Biochemist: An arginine on the target, the phosphohistidine phosphatase SixA from a Nitrospirota bacterium, meets both an aspartate and a tryptophan of an 83-residue minibinder.

The target is: MLFLIQHGEAMSEAEHPERPLTPRGRAEVQYVAELLARSSMPRPRDIWHSGKRRAAETAHIMTQALAPAASVQAVEGLMPNDDVQPMAHRLCRASDDLMIVGHLPFLSRLTSLLVAGQEEPALVRFRMGGVVALDRENERWVIVAVVTPELVRLDM

The starting binder is: MDEDELSFLTPEDRAFLREGRRRPDVRAFLRRYGDRDPAYYVAYDIAWYLGFPSGRLTPEERRRIDRISRKFNEEALRALRAQ

Predicted starting complex, target first:
């Protein structure tokens, strides 16, 4: 199974040049991780992220609250505007449960490419800290869940 | 922010982070941000640099930083729900 997550809410560059997650971003990612941990879904064996601090922090929350046995690594080709084709090709050969922590528009384009064979239009709405789960059935990708932090009943 | 904002950490956790603050790389990072407040964000940055991407920790130190990281995440969720 493939889990695609957009990193949690991050500070602006003006607030902090490394743009760590905000406390709200940490809380929302923790909530989604806990929700997934209570489900029957498989745990990812690997967690890949872009190397941006906000993505790495999100990956660490997922490791600790969902998948403590997972290996976590920064992977090239996951930046917001990177070409999605190399990653899609790589994923079609993968067989293990995987999570990718990334950015928009990359994750939206990757999802559309895997599911419908083209990068546009968007098939799902990603939210910061939100997870889109995909499964591969007979060389085809299908969306099996969309999990959003909005379920935590946040006062805005 | 003061020590009350870090009450979710044990005295031992806070001491571990204070020792980590003495590392040259951590001090260089904190100098870039000056007298940044609140204490919560400074402590979180220290924990981040000690745990990721360091790799120079003993297994016991790794376990402690992992516990500290979980406490930060769990406290963030608790605080959000209390609003």
């Amino acid at each position: 199974m493939l889990f695609l997550i957009q990193h949690g809410e991050a500070m602006s560059e003006a607030e902090h040049p490394e743009r760590p997650l905000t406390p709200r971003g940490r809380a929302e990612v923790q909530y989604v991780a806990e929700l997934l941990a209570r489900s029957s879904m498989p745990r990812p064996r690997d967690i890949w992220h872009s190397g941006k601090r906000r993505a790495a922090e999100t990956a660490h929350i997922m490791t600790q609250a969902l998948a403590p046995a997972a290996s976590v690594q920064a992977v090239e080709g996951l930046m917001p505007n990177d070409d999605v084709q190399p990653m899609a090709h790589r994923l079609c050969r993968a067989s293990d449960d995987l999570m990718i922590v990334g950015h928009l528009p990359f994750l939206s384009r990757l999802t559309s490419l895997l599911v419908a064979g083209q990068e546009e239009p968007a098939l799902v709405r990603f939210r910061m800290g939100g997870v889109v789960a995909l499964d591969r059935e007979n060389e085809r990708w299908v969306i099996v869940a969309v999990v959003t932090p909005e379920l935590v009943r946040l006062d805005m | 922010m003061d020590e009350d904002e870090l009450s979710f950490l044990t005295p031992e956790d806070r001491a571990f982070l204070r020792e980590g603050r003495r590392r040259p790389d951590v001090r260089a990072f904190l100098r870039r941000y000056g007298d940044r407040d609140p204490a919560y964000y400074v402590a979180y940055d220290i924990a981040w640099y000690l745990g990721f991407p360091s790799g120079r920790l003993t297994p016991e130190e790794r376990r402690r930083i992992d516990r500290i990281s979980r406490k930060f995440n769990e406290e963030a969720l608790r605080a959000l729900r209390a609003q």

Structural biologist: That is target R53, facing binder D45 and W48. All the structures and outcomes we discuss are computed, not measured. Each mutant is compared with its parent, the best design so far.

Biochemist: Binder W48 lies against target R53, A56, E57 and H60, and binder D66 has a backbone hydrogen bond with target Q64. Should I expect W48Y with D66A to change binding?

Structural biologist: Yes, the prediction is much worse, with no reliable pose. Tyrosine may cover too little of that patch, but the two mutations can't be separated here.

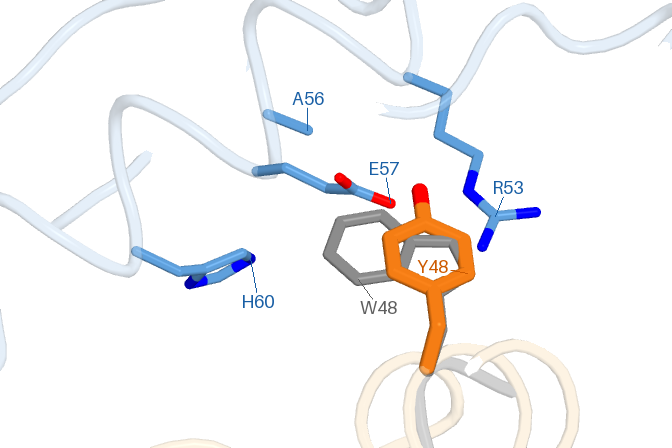
W48Y beside target R53, A56, E57 and H60, with the old side chain gray, the new one orange and target residues blue. Each close-up shows one of several predicted models, with close polar atoms joined by dashes; the description keeps to bonds found in a majority of the models.

Biochemist: Binder E3, in a loop, has no lasting target contact. Is the E3D mutant a better binder than its parent?

Structural biologist: Yes, it is predicted to be better and becomes the parent. D3 makes no lasting contact either, so the interface doesn't explain the gain.

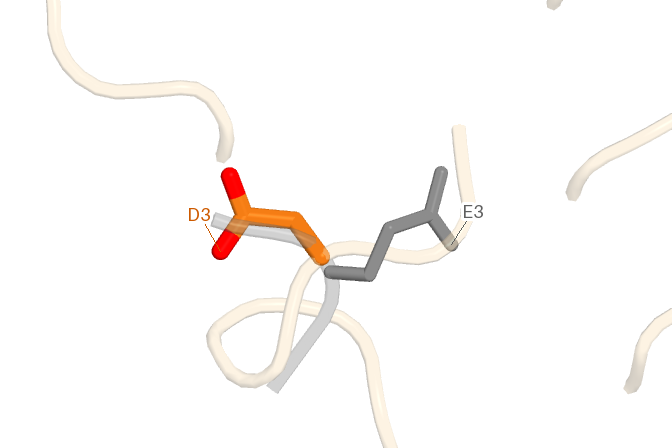
E3D, with no target residue near enough to draw.

Biochemist: R70, on the binder's fourth helix, rests against target Q64. Does R70W make a better binder?

Structural biologist: No, a far worse one in the model, although tryptophan reaches target Q30, Q64 and A65. A flexible, charged side chain may suit this largely polar spot better than a rigid ring.

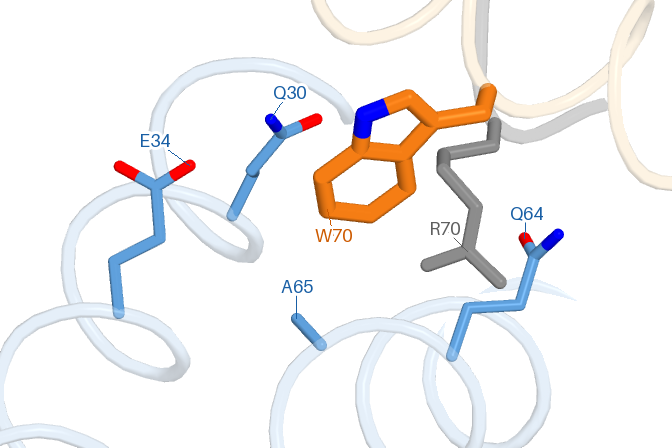
R70W with target Q30, E34, Q64 and A65.

Biochemist: Binder N73 touches target I61, while binder A82 has no steady partner. Does binding survive N73W with A82V?

Structural biologist: No, predicted binding weakens sharply, and the placement becomes uncertain. I suspect crowding at 73, though A82V could contribute.

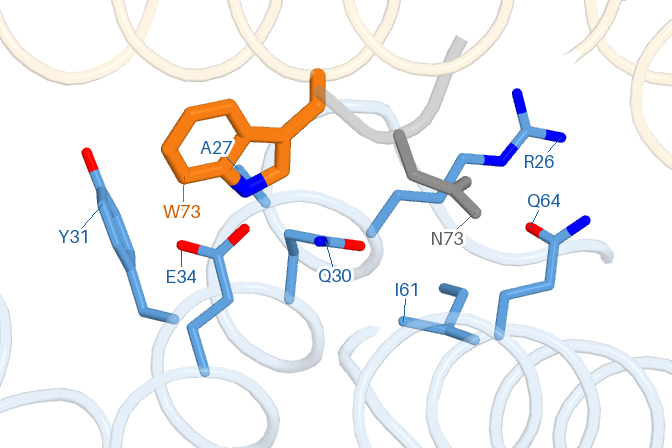
N73W among target residues including Q30, I61 and Q64.

Biochemist: Binder Y33 contacts target H16 and P17 and hydrogen-bonds to E18; binder F52 leans on target H60. How would you classify binding after Y33H with F52E?

Structural biologist: Increased, by prediction, and both mutations carry forward. H33 lies along the same loop residues without that hydrogen bond, and E52 only grazes H60. Polar side chains may suit these positions, but neither earns the credit alone.

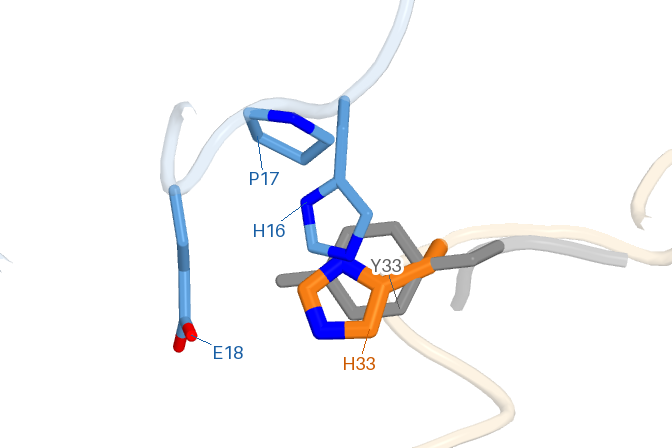
Y33H against target H16, P17 and E18.

Biochemist: In this parent, binder N73 touches target I61 and hydrogen-bonds to Q64. Will N73Y change binding?

Structural biologist: Yes, greatly for the worse in the prediction, which finds no dependable pose. As with tryptophan, a ring probably can't fit where the small amide makes its hydrogen bond.

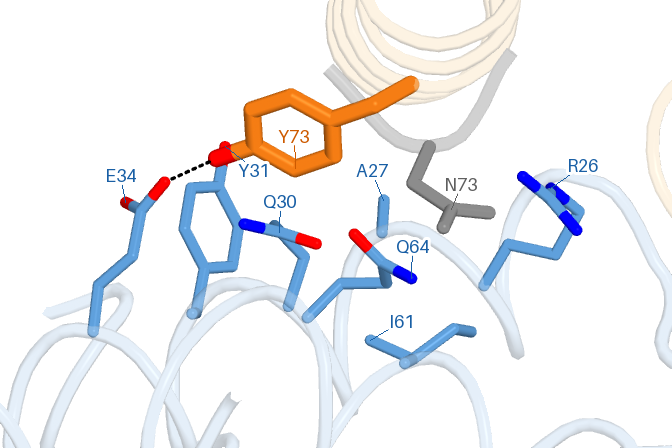
N73Y among target residues including R26, I61 and Q64.

Biochemist: Binder F29 sits against target E18. Binder D45 hydrogen-bonds to target H16 and forms a salt bridge with R53. Is the F29A, D45G mutant better than the parent?

Structural biologist: No, it is predicted to be far poorer. Both positions lose their contacts, and new hydrogen bonds from binder Y49 to target E18 and R53 don't compensate. Losing the charge pair is a plausible cause, as are losing the ring and putting glycine in a helix.

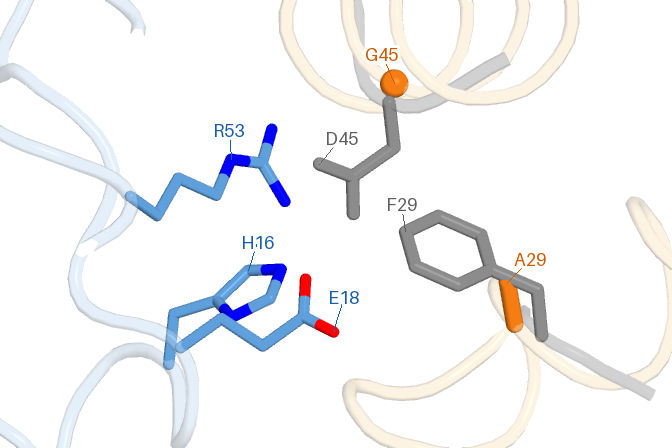
D45G and F29A near target H16, E18 and R53.

Biochemist: Binder E74 brushes target Q30, and binder A76 nestles against target A27. Do E74K and A76G improve the binder?

Structural biologist: No, the modelled result is much worse. K74 gains a salt bridge to target E34, but G76 loses contact, binder N73 trades target Q64 for Q30, and binder L77 leaves target A27 and Q30 for P23. The helix seems to settle differently, outweighing the new charge pair.

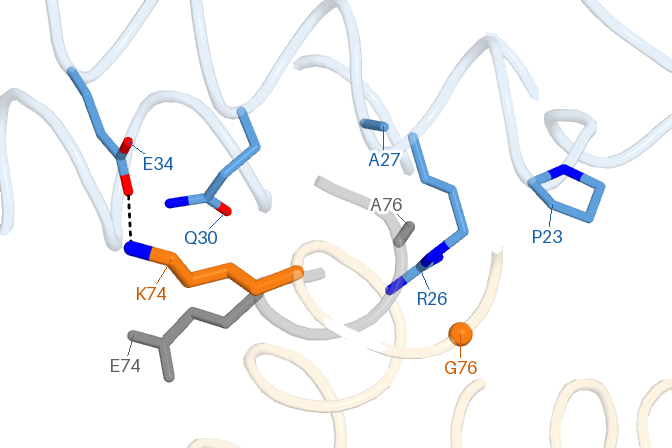
E74K and A76G near target P23, R26, A27, Q30 and E34.

Biochemist: Binder W48 still spans target R53, A56, E57 and H60. Does binding survive W48H?

Structural biologist: No, it is expected to weaken greatly, and no convincing pose remains. This mutation stands alone, so tryptophan itself matters, probably because its broad double ring covers a patch that histidine cannot.

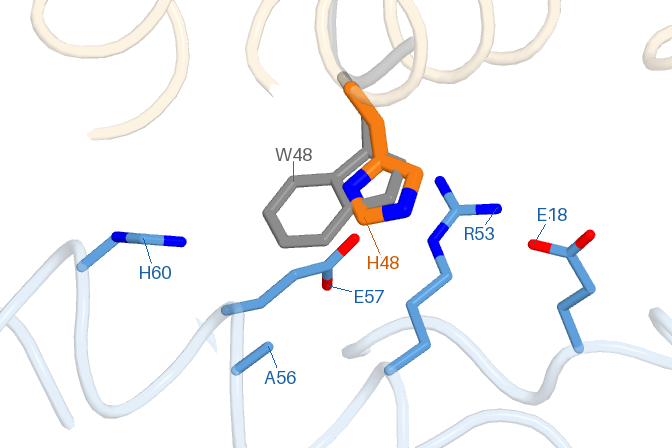
W48H with target E18, R53, A56, E57 and H60.

Biochemist: H33K with W48T replaces the binder's ring on target H16, P17 and E18 as well as that tryptophan. Is binding increased, decreased or unchanged?

Structural biologist: Greatly decreased, the model says, with no trustworthy placement. Threonine offers still less surface than histidine at 48, so that loss could suffice, leaving the lysine's effect unknown.

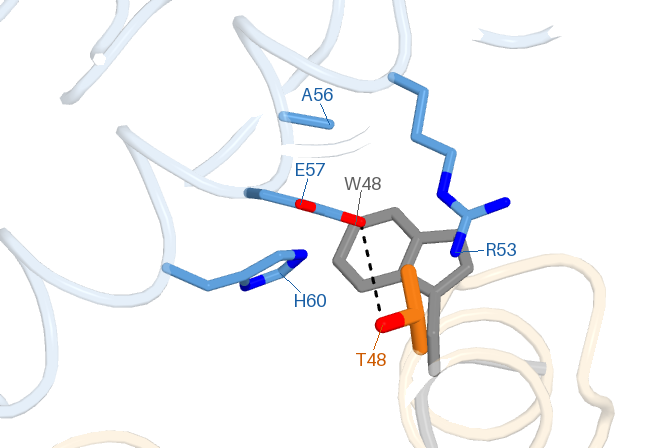
W48T facing target R53, A56, E57 and H60.

Biochemist: Binder L80 touches target A27 and V152. Should I expect L80K to leave binding intact?

Structural biologist: No, expect a large predicted loss. Lysine contacts target A27 and Y31 but gives up V152 and brings its positive charge near target R24. Repulsion and poorer hydrophobic packing probably both count.

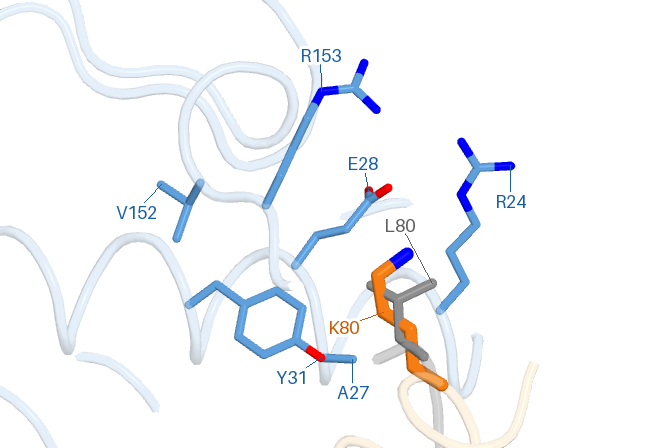
L80K among target residues including R24, A27, Y31 and V152.

Biochemist: Binder Y41 covers target M11 and P23, and binder N73 still meets target I61 and Q64. Is the Y41I, N73Y mutant the better binder?

Structural biologist: No, it is computed to be far poorer and has no credible pose. N73Y does that alone, so we learn little about isoleucine at 41.

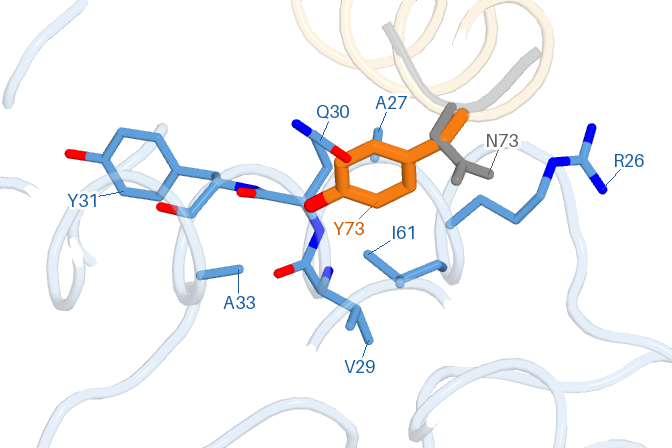
N73Y laid onto the parent's pose, near target residues including R26, Q30 and I61.

Biochemist: Binder H33 lines the target's H16 to E18 loop, and binder W48 fills its patch between target R53 and H60. Does H33Y with W48Y make a better binder?

Structural biologist: No, a much worse one by prediction. Y33 keeps the loop contacts, but Y48 holds only target R53 and E57, losing A56 and H60, and binder D45 no longer nestles against target H16. That fits a need for tryptophan's breadth, though reversing Y33H may cost something too.

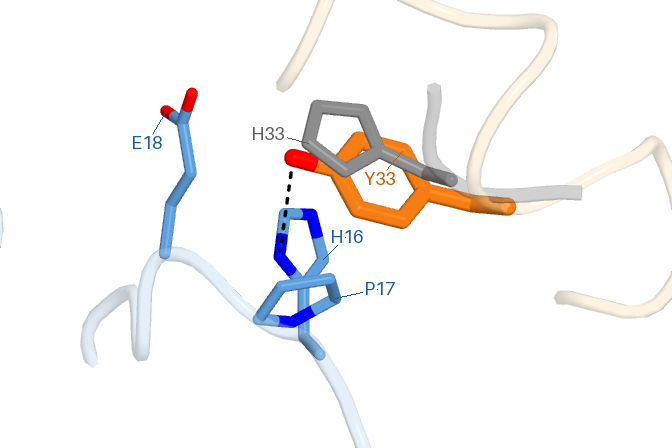
H33Y beside target H16, P17 and E18.

Biochemist: Binder D45 engages target H16 and R53, and binder L77 sits against target A27, Q30 and Y31. Does binding survive D45H with L77I?

Structural biologist: No, it falls steeply in the model, and the pose is unresolved. Histidine lacks the negative charge that pairs with R53, and isoleucine, branching nearer the backbone, may fit less well. Either could be responsible.

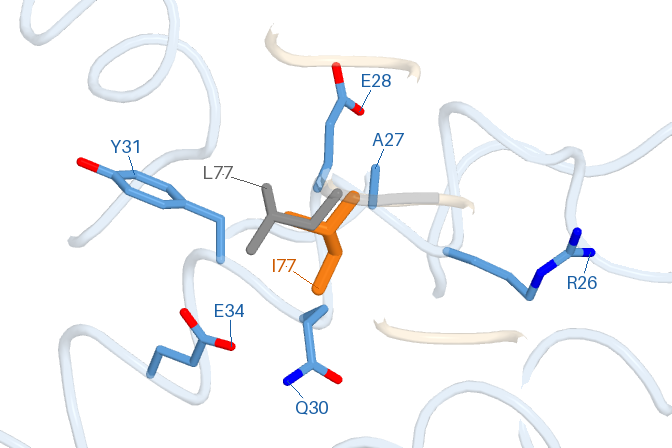
L77I laid onto the parent's pose, near target residues including A27, Q30 and Y31.

Biochemist: Binder R36, in a loop, hydrogen-bonds to the backbone of target E15, and binder D66 has its backbone bond with target Q64. How do you classify binding after R36K with D66Y?

Structural biologist: Predicted to be much decreased. K36 loses its contact and Y66 only skims Q64. Both hydrogen bonds go, which may explain it, but I can't divide the blame.

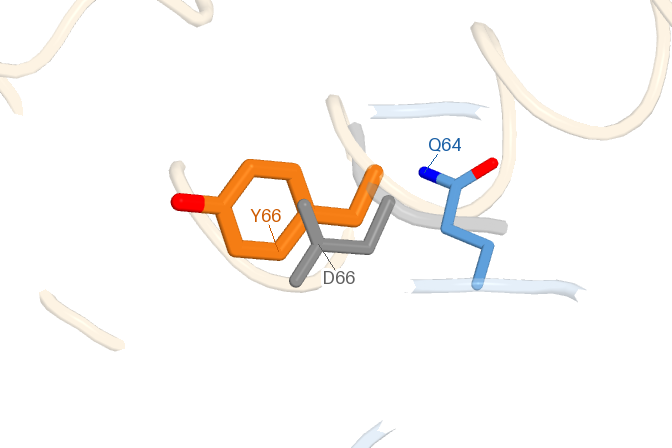
D66Y next to target Q64.

Biochemist: Neither D37, in that binder loop, nor P53, in the binder's third helix, holds a steady contact. Should I expect D37L with P53K to change binding?

Structural biologist: Yes, for the better in the prediction, and this becomes the parent. L37 lightly touches target E15 and H16, and binder K53 grazes target E18. Binder E52 now hydrogen-bonds to target H60 and binder N73 reaches target R26, while binder Y44 loses its hydrogen bond to target E57. Removing an acid near E15, or a proline beside E52, might help, but neither is isolated.

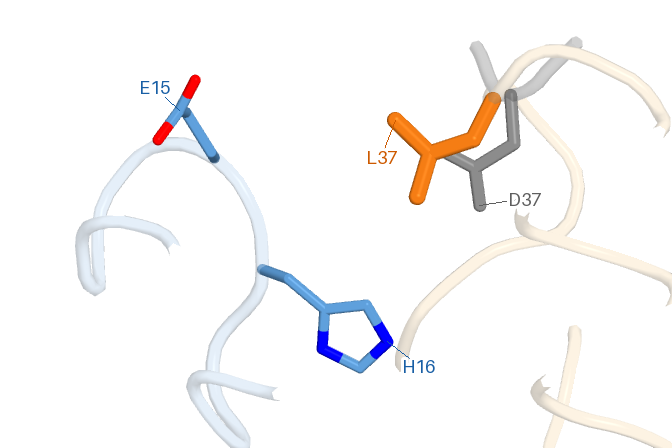
D37L near target E15 and H16.

Biochemist: Binder L37 just reaches target E15 and H16, and binder D66 keeps its bond with target Q64. Is the L37F, D66K mutant better than this parent?

Structural biologist: No, it is predicted to be poorer. Yet F37 makes fuller contact with E15 and H16, K66 keeps the backbone bond, and binder Y44 regains its bond to target E57. The contacts don't account for the loss.

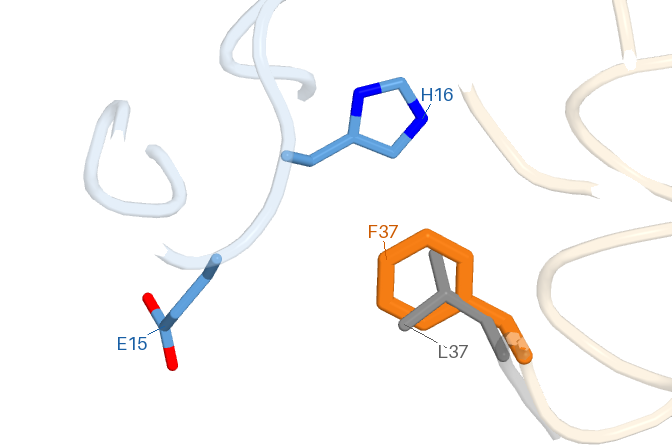
L37F against target E15 and H16.

Biochemist: Binder Y40 rests on target P23. Does Y40W make a better binder?

Structural biologist: No, a worse one as modelled. Tryptophan lies against target R26 instead, the pose shifts, and binder H33 loses target E18. The larger ring seems to nudge the binder out of place.

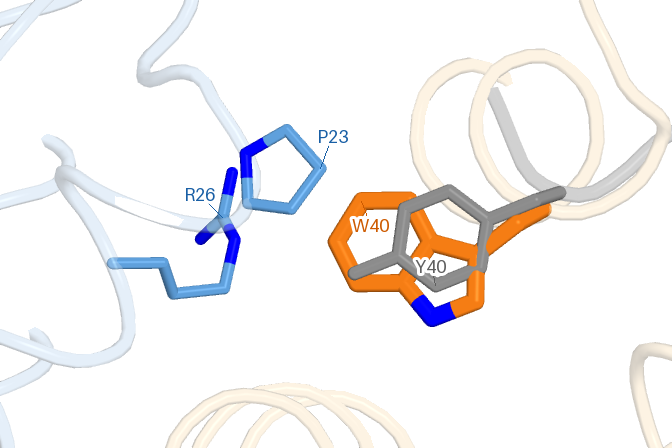
Y40W with target P23 and R26.

Biochemist: Binder A76 tucks against target R26 and A27, and binder Q83 brushes target R24 and M156. Does binding survive A76L with Q83L?

Structural biologist: No, predicted binding weakens greatly. L76 contacts target P23 and R26, L83 has no steady partner, and binder N73 loses target R26 and its hydrogen bond to Q64. Leucine may be too bulky at 76, though Q83L could contribute.

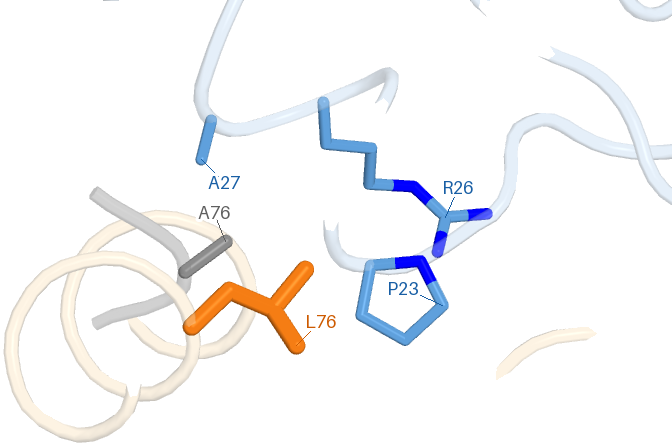
A76L near target P23, R26 and A27.

Biochemist: Which design comes out best overall?

Structural biologist: The one carrying E3D, Y33H, D37L, F52E and P53K. It is predicted to bind far better than the start, with a confidently modelled interface.

Its sequence is: MDDDELSFLTPEDRAFLREGRRRPDVRAFLRRHGDRLPAYYVAYDIAWYLGEKSGRLTPEERRRIDRISRKFNEEALRALRAQ

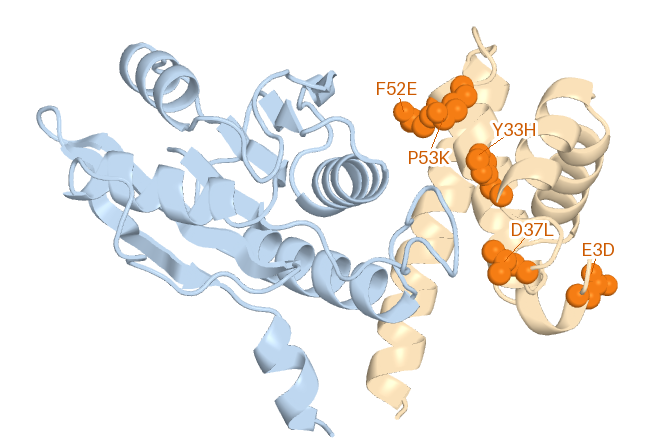
The final complex, with the target pale blue, the binder pale orange and side chains that differ from the start as orange spheres.

Biochemist: So what does this target want from a binder?

Structural biologist: The predictions favor a tryptophan at binder 48, spanning target R53, A56, E57 and H60, and a small amide at 73, bonding to target Q64. They also favor leucine at 80, against target A27 and V152, arginine over tryptophan at 70, and tyrosine over tryptophan at 40, on target P23.

Evidence from paired mutations is less direct, but supports an acid at binder 45 for target R53 and H16, alanine at 76 and leucine at 77 against target A27, and keeping R36 and D66. Binder F29, Y41 and Y44 add aromatic cover. The gains come around the edges, where the best design has binder H33 and L37 along the target's E15 to E18 loop and binder E52 at target H60.

Avoid shrinking 48, putting bulky rings at 70 or 73, or bringing positive charge near target R24. And don't assume that an added contact means better predicted binding.